Researcher: The target is nucleoside diphosphate kinase from Megamimivirinae, and the binder is an antibody Fv.

Target sequence: MQRTLVLIKPDAFERSLVAEIMGRIEKKNFKIVSMKFWSKAPRNLIEQHYKEHSEQSYFNDNCDFMVSGPIISIVYEGTDAISKIRRLQGNILTPGTIRGDLANDIRENLIHASDSEDSAVDEISIWFPETKMETDN

Starting design: VH: EVQLVQSGAEVKKPGSSVKVSCKASGYFGKYVYLHWVRQAPGQGLEWIGEIESYYGDTNYNQKFKDRATLTVDKSTSTAYMELSSLRSEDTAVYYCAREVDEDERRSIEEIWGQGTLVTVSS VL: DIQMTQSPSSVSASVGDRVTITCKASQGTSKSLAWYQQKPGKSPKLLIYAASNLASGVPSRFSDSGSGTDFTLTISSLQPEDFATYFCQQLFGVPTTFGGGTKVEIK

The predicted pose of the binder on its target:
Amino acid sequence: MQRTLVLIKPDAFERSLVAEIMGRIEKKNFKIVSMKFWSKAPRNLIEQHYKEHSEQSYFNDNCDFMVSGPIISIVYEGTDAISKIRRLQGNILTPGTIRGDLANDIRENLIHASDSEDSAVDEISIWFPETKMETDN
Amino acid sequence: EVQLVQSGAEVKKPGSSVKVSCKASGYFGKYVYLHWVRQAPGQGLEWIGEIESYYGDTNYNQKFKDRATLTVDKSTSTAYMELSSLRSEDTAVYYCAREVDEDERRSIEEIWGQGTLVTVSS
Amino acid sequence: DIQMTQSPSSVSASVGDRVTITCKASQGTSKSLAWYQQKPGKSPKLLIYAASNLASGVPSRFSDSGSGTDFTLTISSLQPEDFATYFCQQLFGVPTTFGGGTKVEIK
């Protein structure tokens, strides 16, 4: 069983797509292990989440967007959860994926999912520090 | 940088099958979708389906579901499109294309193969 | 399937002209379309996707507009290299579908 981090982004709330996105993931039989609602995420957590991009010109814009409204952070668990949820996230040009079906913009793209096992471990520790002992790494 | 190089033109008889290859000149990358689209002479574009580059999960246009098979050999970075029970209206240029999702980099890259002409004639 | 009705089928225009190409979807959507350019003997190239985003290297004279069922690609000042066929693509429904194309001929 593998765990991954998902963020439901502020544009999903504004467009009333939260239930649709979570529903698509649930239909693939991934289980919610932990979930937090943030009416406005602390900017320091967002900056830690994006730390690998801290030198990029778009870094501040990405952080500004992520604190512009509510988000949900979620740990999902299931067989090959990292790769399968990344595929379900997809991209704006691929029909049948969350982003392909629902996203209107490359920046405001509804959802984040961890892209590797290393990233999943790190991102879970940022958003769910109280569950570190459960990752058993 | 990735380039997609497709197999050469083919001439086929009705009722036969064709298998078109699409080889990446470099590494596919994980979680990339490859799309297959065709263009009949004097007509627009028609989406056949898509395949995910690593696990081989597919999504087909229902029109082609019974005749088209998409596969990927990740060890050779090559995608394949096979179309069976060919008819004259299957005469078209067949393209493969890929998108790369660069979540935090604000870029979309779309790369197309050069196309493969398949001619079906009796 | 969502049908895309593209018009006109062809247009003849001079360098510097404003050219407008329309696509009409058989079902409404809140999403924008993708737009492609195809030159003779070449594969299609993405011009515009989601919310008027220009693909890499596409000049700013290309823009799109529209919502619901009616969408427009505009070339604000036609250049000689813009001689091509243009297609719209809807990404709302499965299967994704394309318009029939508009051939732009430069006088």

Where does the antibody sit?

Modeller: The site centres on the target's loop from Gly90 to Thr97, which presents Leu93, Thr94 and Pro95. On either side lie a helix bearing Ser83, Arg86 and Arg87, and the stretch from Arg99 to Arg107. All structures and binding outcomes here are computed, not measured. Antibody residues carry H: or L: for the heavy or light chain, numbered sequentially along each; target residues have no prefix.

Researcher: Each design is compared with the best so far, the parent sequence. What does H:Y33N do?

Modeller: Computed binding goes down. In CDR-H1, H:Tyr33 hydrogen-bonds to the Arg87 backbone and lies against Arg87, Thr94 and Thr97. The variant cannot be placed reliably, but asparagine is probably too short to span those residues.

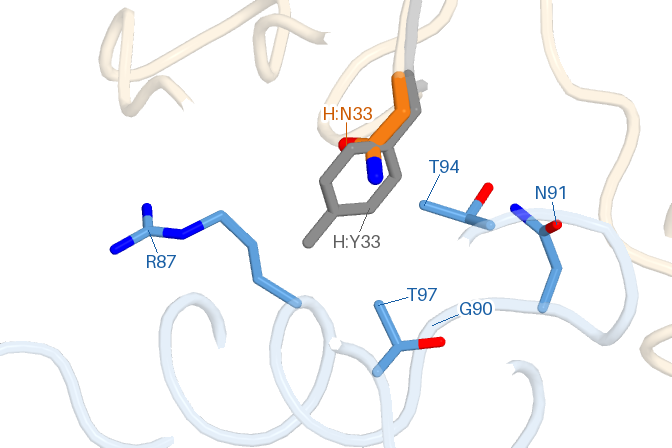
H:Y33N, overlaid on the parent's pose, with the old side chain gray, the new one orange, and target residues including Arg87, Thr94 and Thr97 blue. Here and below, any dashes link polar atoms that lie close in one sampled model; the text follows the consensus of the predictions, so the two can differ.

Researcher: And H:E99Q, in CDR-H3?

Modeller: Predicted affinity is much higher, and this becomes the parent sequence. The glutamate rests against Asn91, whereas glutamine contacts Leu93 and hydrogen-bonds to Thr94. The two are similar in size, so the likely benefit is removing a charge that is costly to bury beside a hydrophobic leucine.

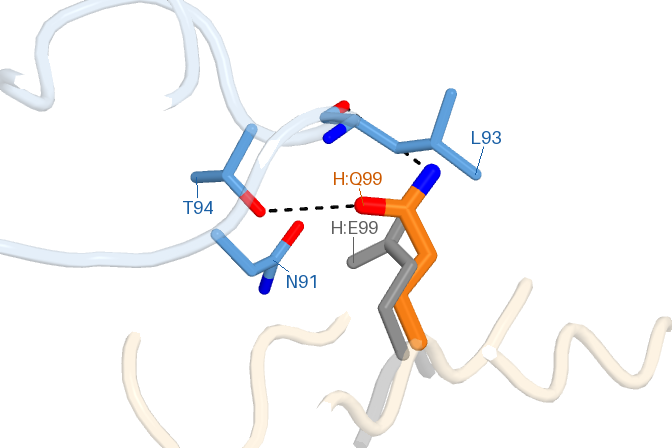
H:E99Q beside Asn91, Leu93 and Thr94.

Researcher: What about H:Y31F with H:E50A?

Modeller: The pair is predicted to impair binding. Phenylalanine keeps the tyrosine's contacts with Ser83, Arg86 and Arg87. In CDR-H2, alanine gives up the glutamate's contacts with Thr94 and Pro95, and the bond from H:Gln99 to Thr94 also disappears. That suggests H:E50A is costly, though neither mutation is tested alone.

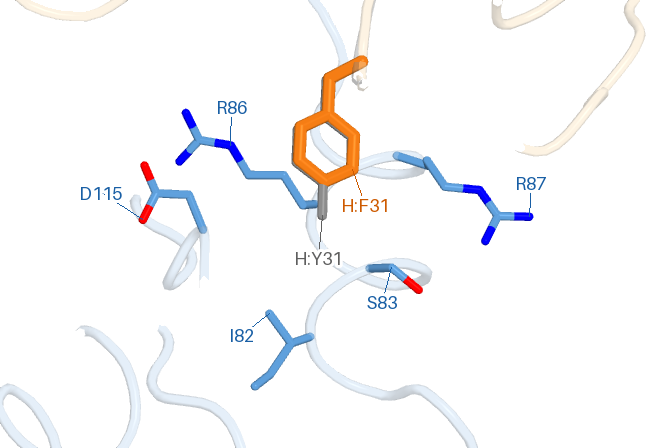
H:Y31F with Ser83, Arg86 and Arg87.

Researcher: How does H:H35I fare?

Modeller: Computed binding is about the same, so the parent sequence stays. This CDR-H1 histidine touches Thr94, while isoleucine makes no lasting target contact. That contact seems to contribute little.

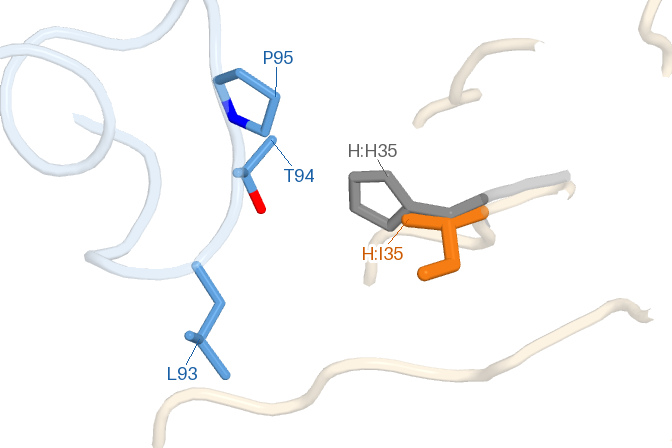
H:H35I near Leu93, Thr94 and Pro95.

Researcher: What happens with H:Q99L and L:S30R?

Modeller: Computed binding goes up, and both are carried forward. Leucine gives up the hydrogen bond to Thr94 but stays against Leu93. In CDR-L1, the serine's backbone bond to Asn104 is lost, and arginine only grazes Leu17, Leu102 and Asn104. A hydrophobic match between the two leucines is a plausible cause, but the mutations' effects cannot be separated.

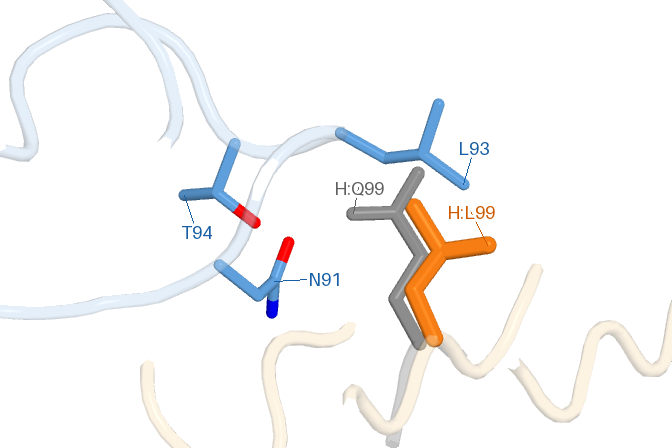
H:Q99L with Asn91, Leu93 and Thr94.

Researcher: And H:L99W together with H:E104S?

Modeller: Predicted affinity is essentially unchanged, and neither is kept. Tryptophan still meets Leu93, so there appears to be room for a larger group. H:Glu104 touches His53 and bonds through its backbone to Tyr58, whereas serine merely brushes Tyr58. Hydrogen bonds are gained in CDR-L1 as other CDR-H3 contacts are lost, so opposing effects may cancel.

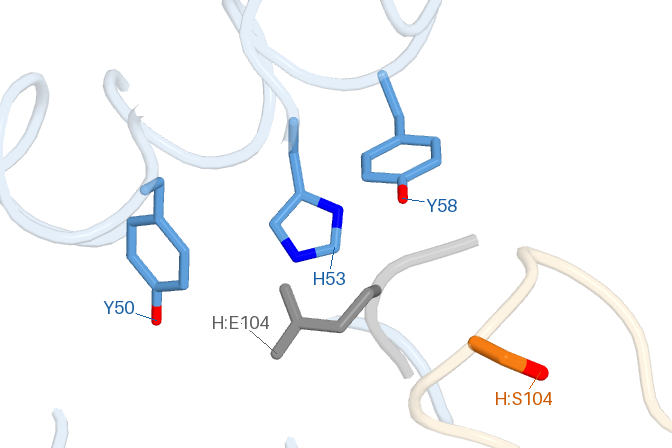
H:E104S near Tyr50, His53 and Tyr58.

Researcher: What do H:E52R and H:R105L do?

Modeller: Computed binding goes down sharply. In CDR-H2, H:Glu52 lies against Arg87. Arginine there adds hydrogen bonds to Ser83 but puts a positive charge beside Arg87, and H:Tyr33 loses its bond to that residue's backbone. H:Leu105 keeps the Tyr58 contact and adds Asn62. Charge repulsion is the likelier explanation, although the pair does not isolate it.

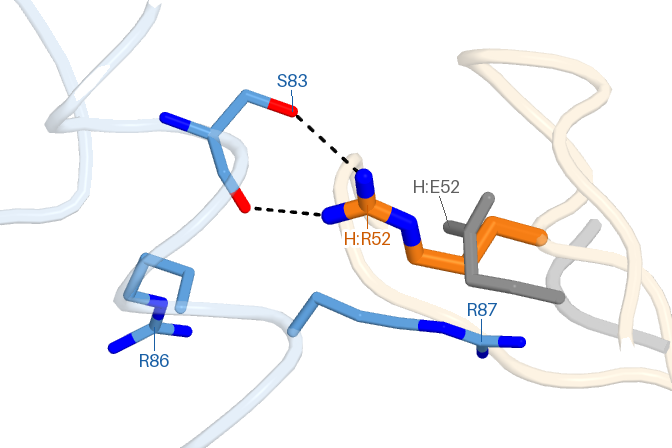
H:E52R beside Ser83, Arg86 and Arg87.

Researcher: How about H:Y55Q?

Modeller: Predicted affinity is lower. This CDR-H2 tyrosine covers Ser83 and Arg87, while glutamine reaches only Arg87. H:Tyr31 also slips off Arg87 and picks up Asp115. A broad ring probably covers this face of the helix better than a flexible polar chain.

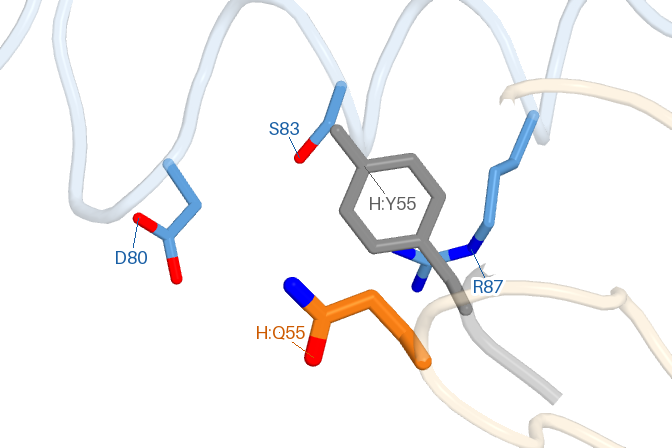
H:Y55Q with Asp80, Ser83 and Arg87.

Researcher: What does L:T96A do in CDR-L3?

Modeller: It is predicted to improve binding and joins the parent sequence. Threonine sits against Pro95, which alanine hardly reaches, so the local contact does not explain the gain. The smaller residue may let the antibody settle differently: H:Tyr31 now touches Asp115, H:Asp57 rests on Arg87, and L:Ser32 bonds to the Gly100 backbone.

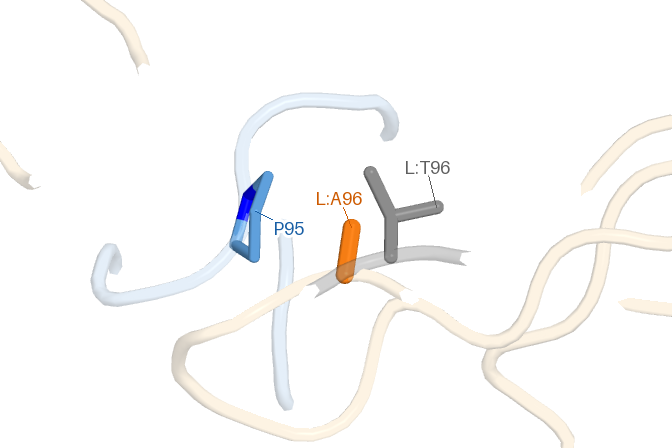
L:T96A next to Pro95.

Researcher: And H:Y31E with L:S32H?

Modeller: Predicted affinity is far lower. H:Tyr31 contacts Ser83, Arg86, Arg87 and Asp115; glutamate retains only Arg86. Histidine keeps the serine's bond to the Gly100 backbone, trades the Asp101 bond for one to Ala103, and presses against all three. Meanwhile H:Trp47 loses Pro95, and H:Glu50 loses Thr94 and Pro95. The missing ring, the added bulk or both could be responsible.

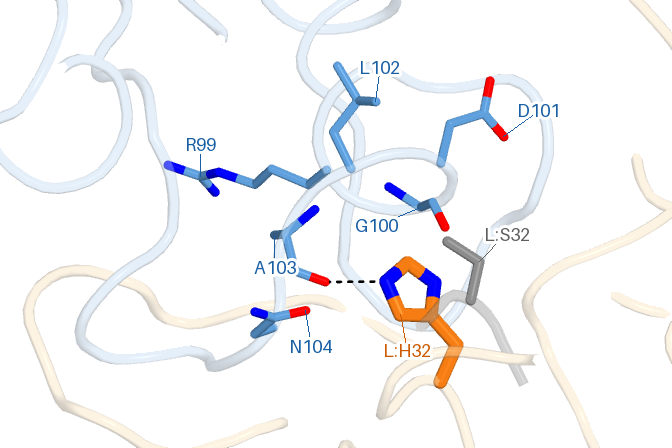
L:S32H with Gly100, Asp101 and Ala103.

Researcher: What about L:V94F?

Modeller: This mutation is predicted to impair binding. Both side chains touch Pro95, but with phenylalanine the neighbouring L:Phe92 and L:Gly93 lose Asp101, and L:Ser32 loses its bond to Gly100. The larger group seems to displace CDR-L3.

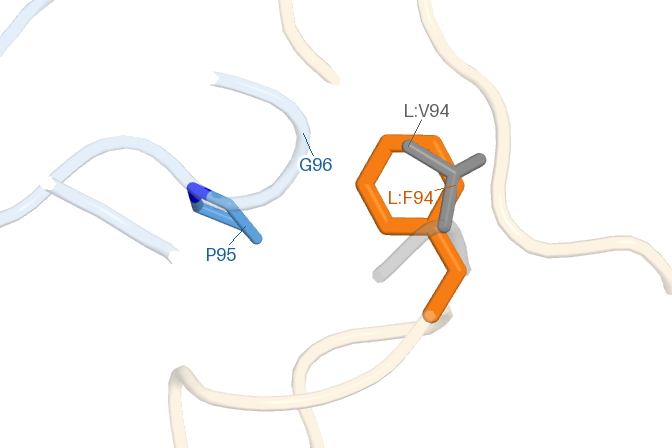
L:V94F beside Pro95 and Gly96.

Researcher: How does the design with H:S107N and L:A34Q compare?

Modeller: Computed binding holds roughly level, and the parent sequence stays. Serine and asparagine both just skim Ile106. Glutamine makes fuller contact with Leu93 than alanine does, but L:Ser32 loses its bonds to the Gly100 and Asp101 backbones, perhaps offsetting that.

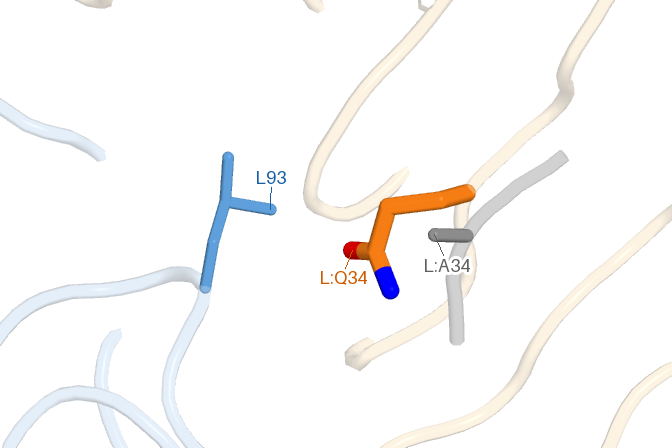
L:A34Q next to Leu93.

Researcher: What comes of L:R30S with L:L33A?

Modeller: Predicted affinity is higher, and both enter the parent sequence. Arginine makes only glancing contact with Leu17 and Leu102, whereas the restored serine bonds through its backbone to Arg15 and Asn104. L:Lys31 gains bonds to the backbones of Ile92, Arg99 and Gly100, though some heavy-chain packing on Arg87 and Asp115 is lost. Neither L:Leu33 nor L:Ala33 steadily touches the target, so any effect there is presumably indirect. Either mutation could help seat CDR-L1.

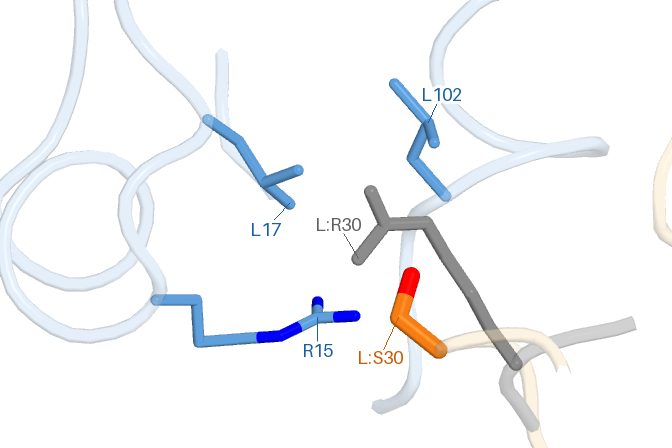
L:R30S with Arg15, Leu17 and Leu102.

Researcher: And H:Y55F with H:R105F?

Modeller: Computed binding scarcely moves, so neither is kept. H:Phe55 covers Ser83 and Arg87 as tyrosine does, suggesting that the ring matters more than the hydroxyl. H:Phe105 adds Tyr50, His53 and Asn62 to the arginine's Tyr58 contact, but H:Asp101 and H:Asp103 lose their salt bridges to Arg99, which may cancel any benefit.

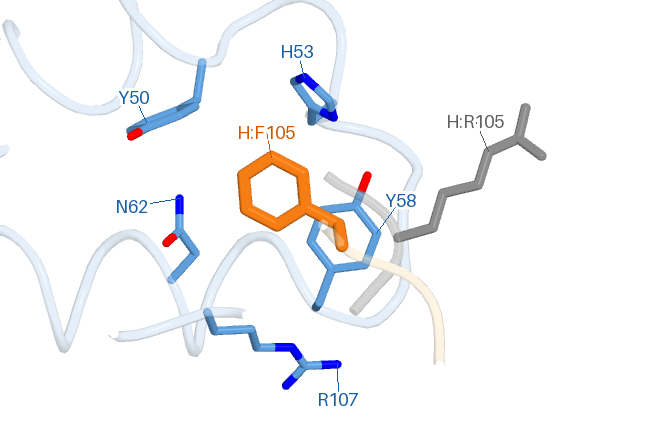
H:R105F among Tyr50, His53, Tyr58 and Asn62.

Researcher: Which design ranks highest overall?

Modeller: The one that differs from the start by H:E99L, L:L33A and L:T96A. Its predicted affinity is far higher than the starting design's, and its interface is modelled with confidence.

Final design: VH: EVQLVQSGAEVKKPGSSVKVSCKASGYFGKYVYLHWVRQAPGQGLEWIGEIESYYGDTNYNQKFKDRATLTVDKSTSTAYMELSSLRSEDTAVYYCARLVDEDERRSIEEIWGQGTLVTVSS VL: DIQMTQSPSSVSASVGDRVTITCKASQGTSKSAAWYQQKPGKSPKLLIYAASNLASGVPSRFSDSGSGTDFTLTISSLQPEDFATYFCQQLFGVPATFGGGTKVEIK

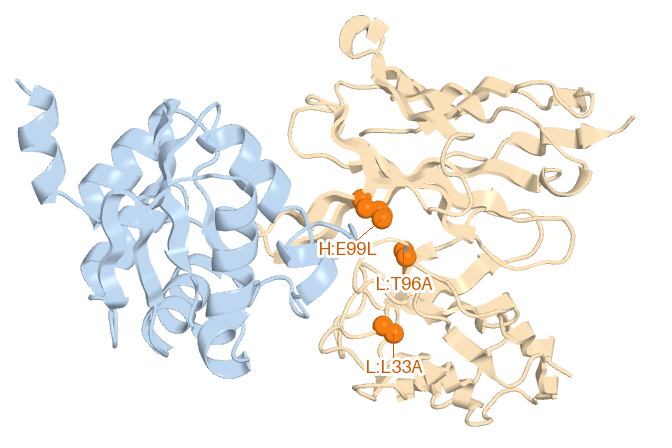
The whole final complex, with the target pale blue, the antibody pale orange, and side chains that differ from the start as orange spheres.

Researcher: What does this target want from a binder?

Modeller: The predictions favor a largely hydrophobic surface over the central loop. The clearest preference is for an uncharged residue at H:99, beside Leu93, with leucine in the best design. Around Pro95, they favor the compact L:Val94 and L:Ala96, alongside H:Trp47 and H:Glu50.

Along the Ser83 to Arg87 helix, they favor aromatic rings at H:33 and H:55, and probably H:31, with acidic residues near Arg87. On the other flank, the best design uses L:Ser30 and L:Lys31 for hydrogen bonds, while CDR-H3 aspartates pair with Arg99.

They argue against a negative charge at H:99, replacing those rings with smaller polar groups, bulk at L:94 and, less certainly, a positive charge at H:52. Extra contacts at one position need not raise computed binding when others are lost across the interface.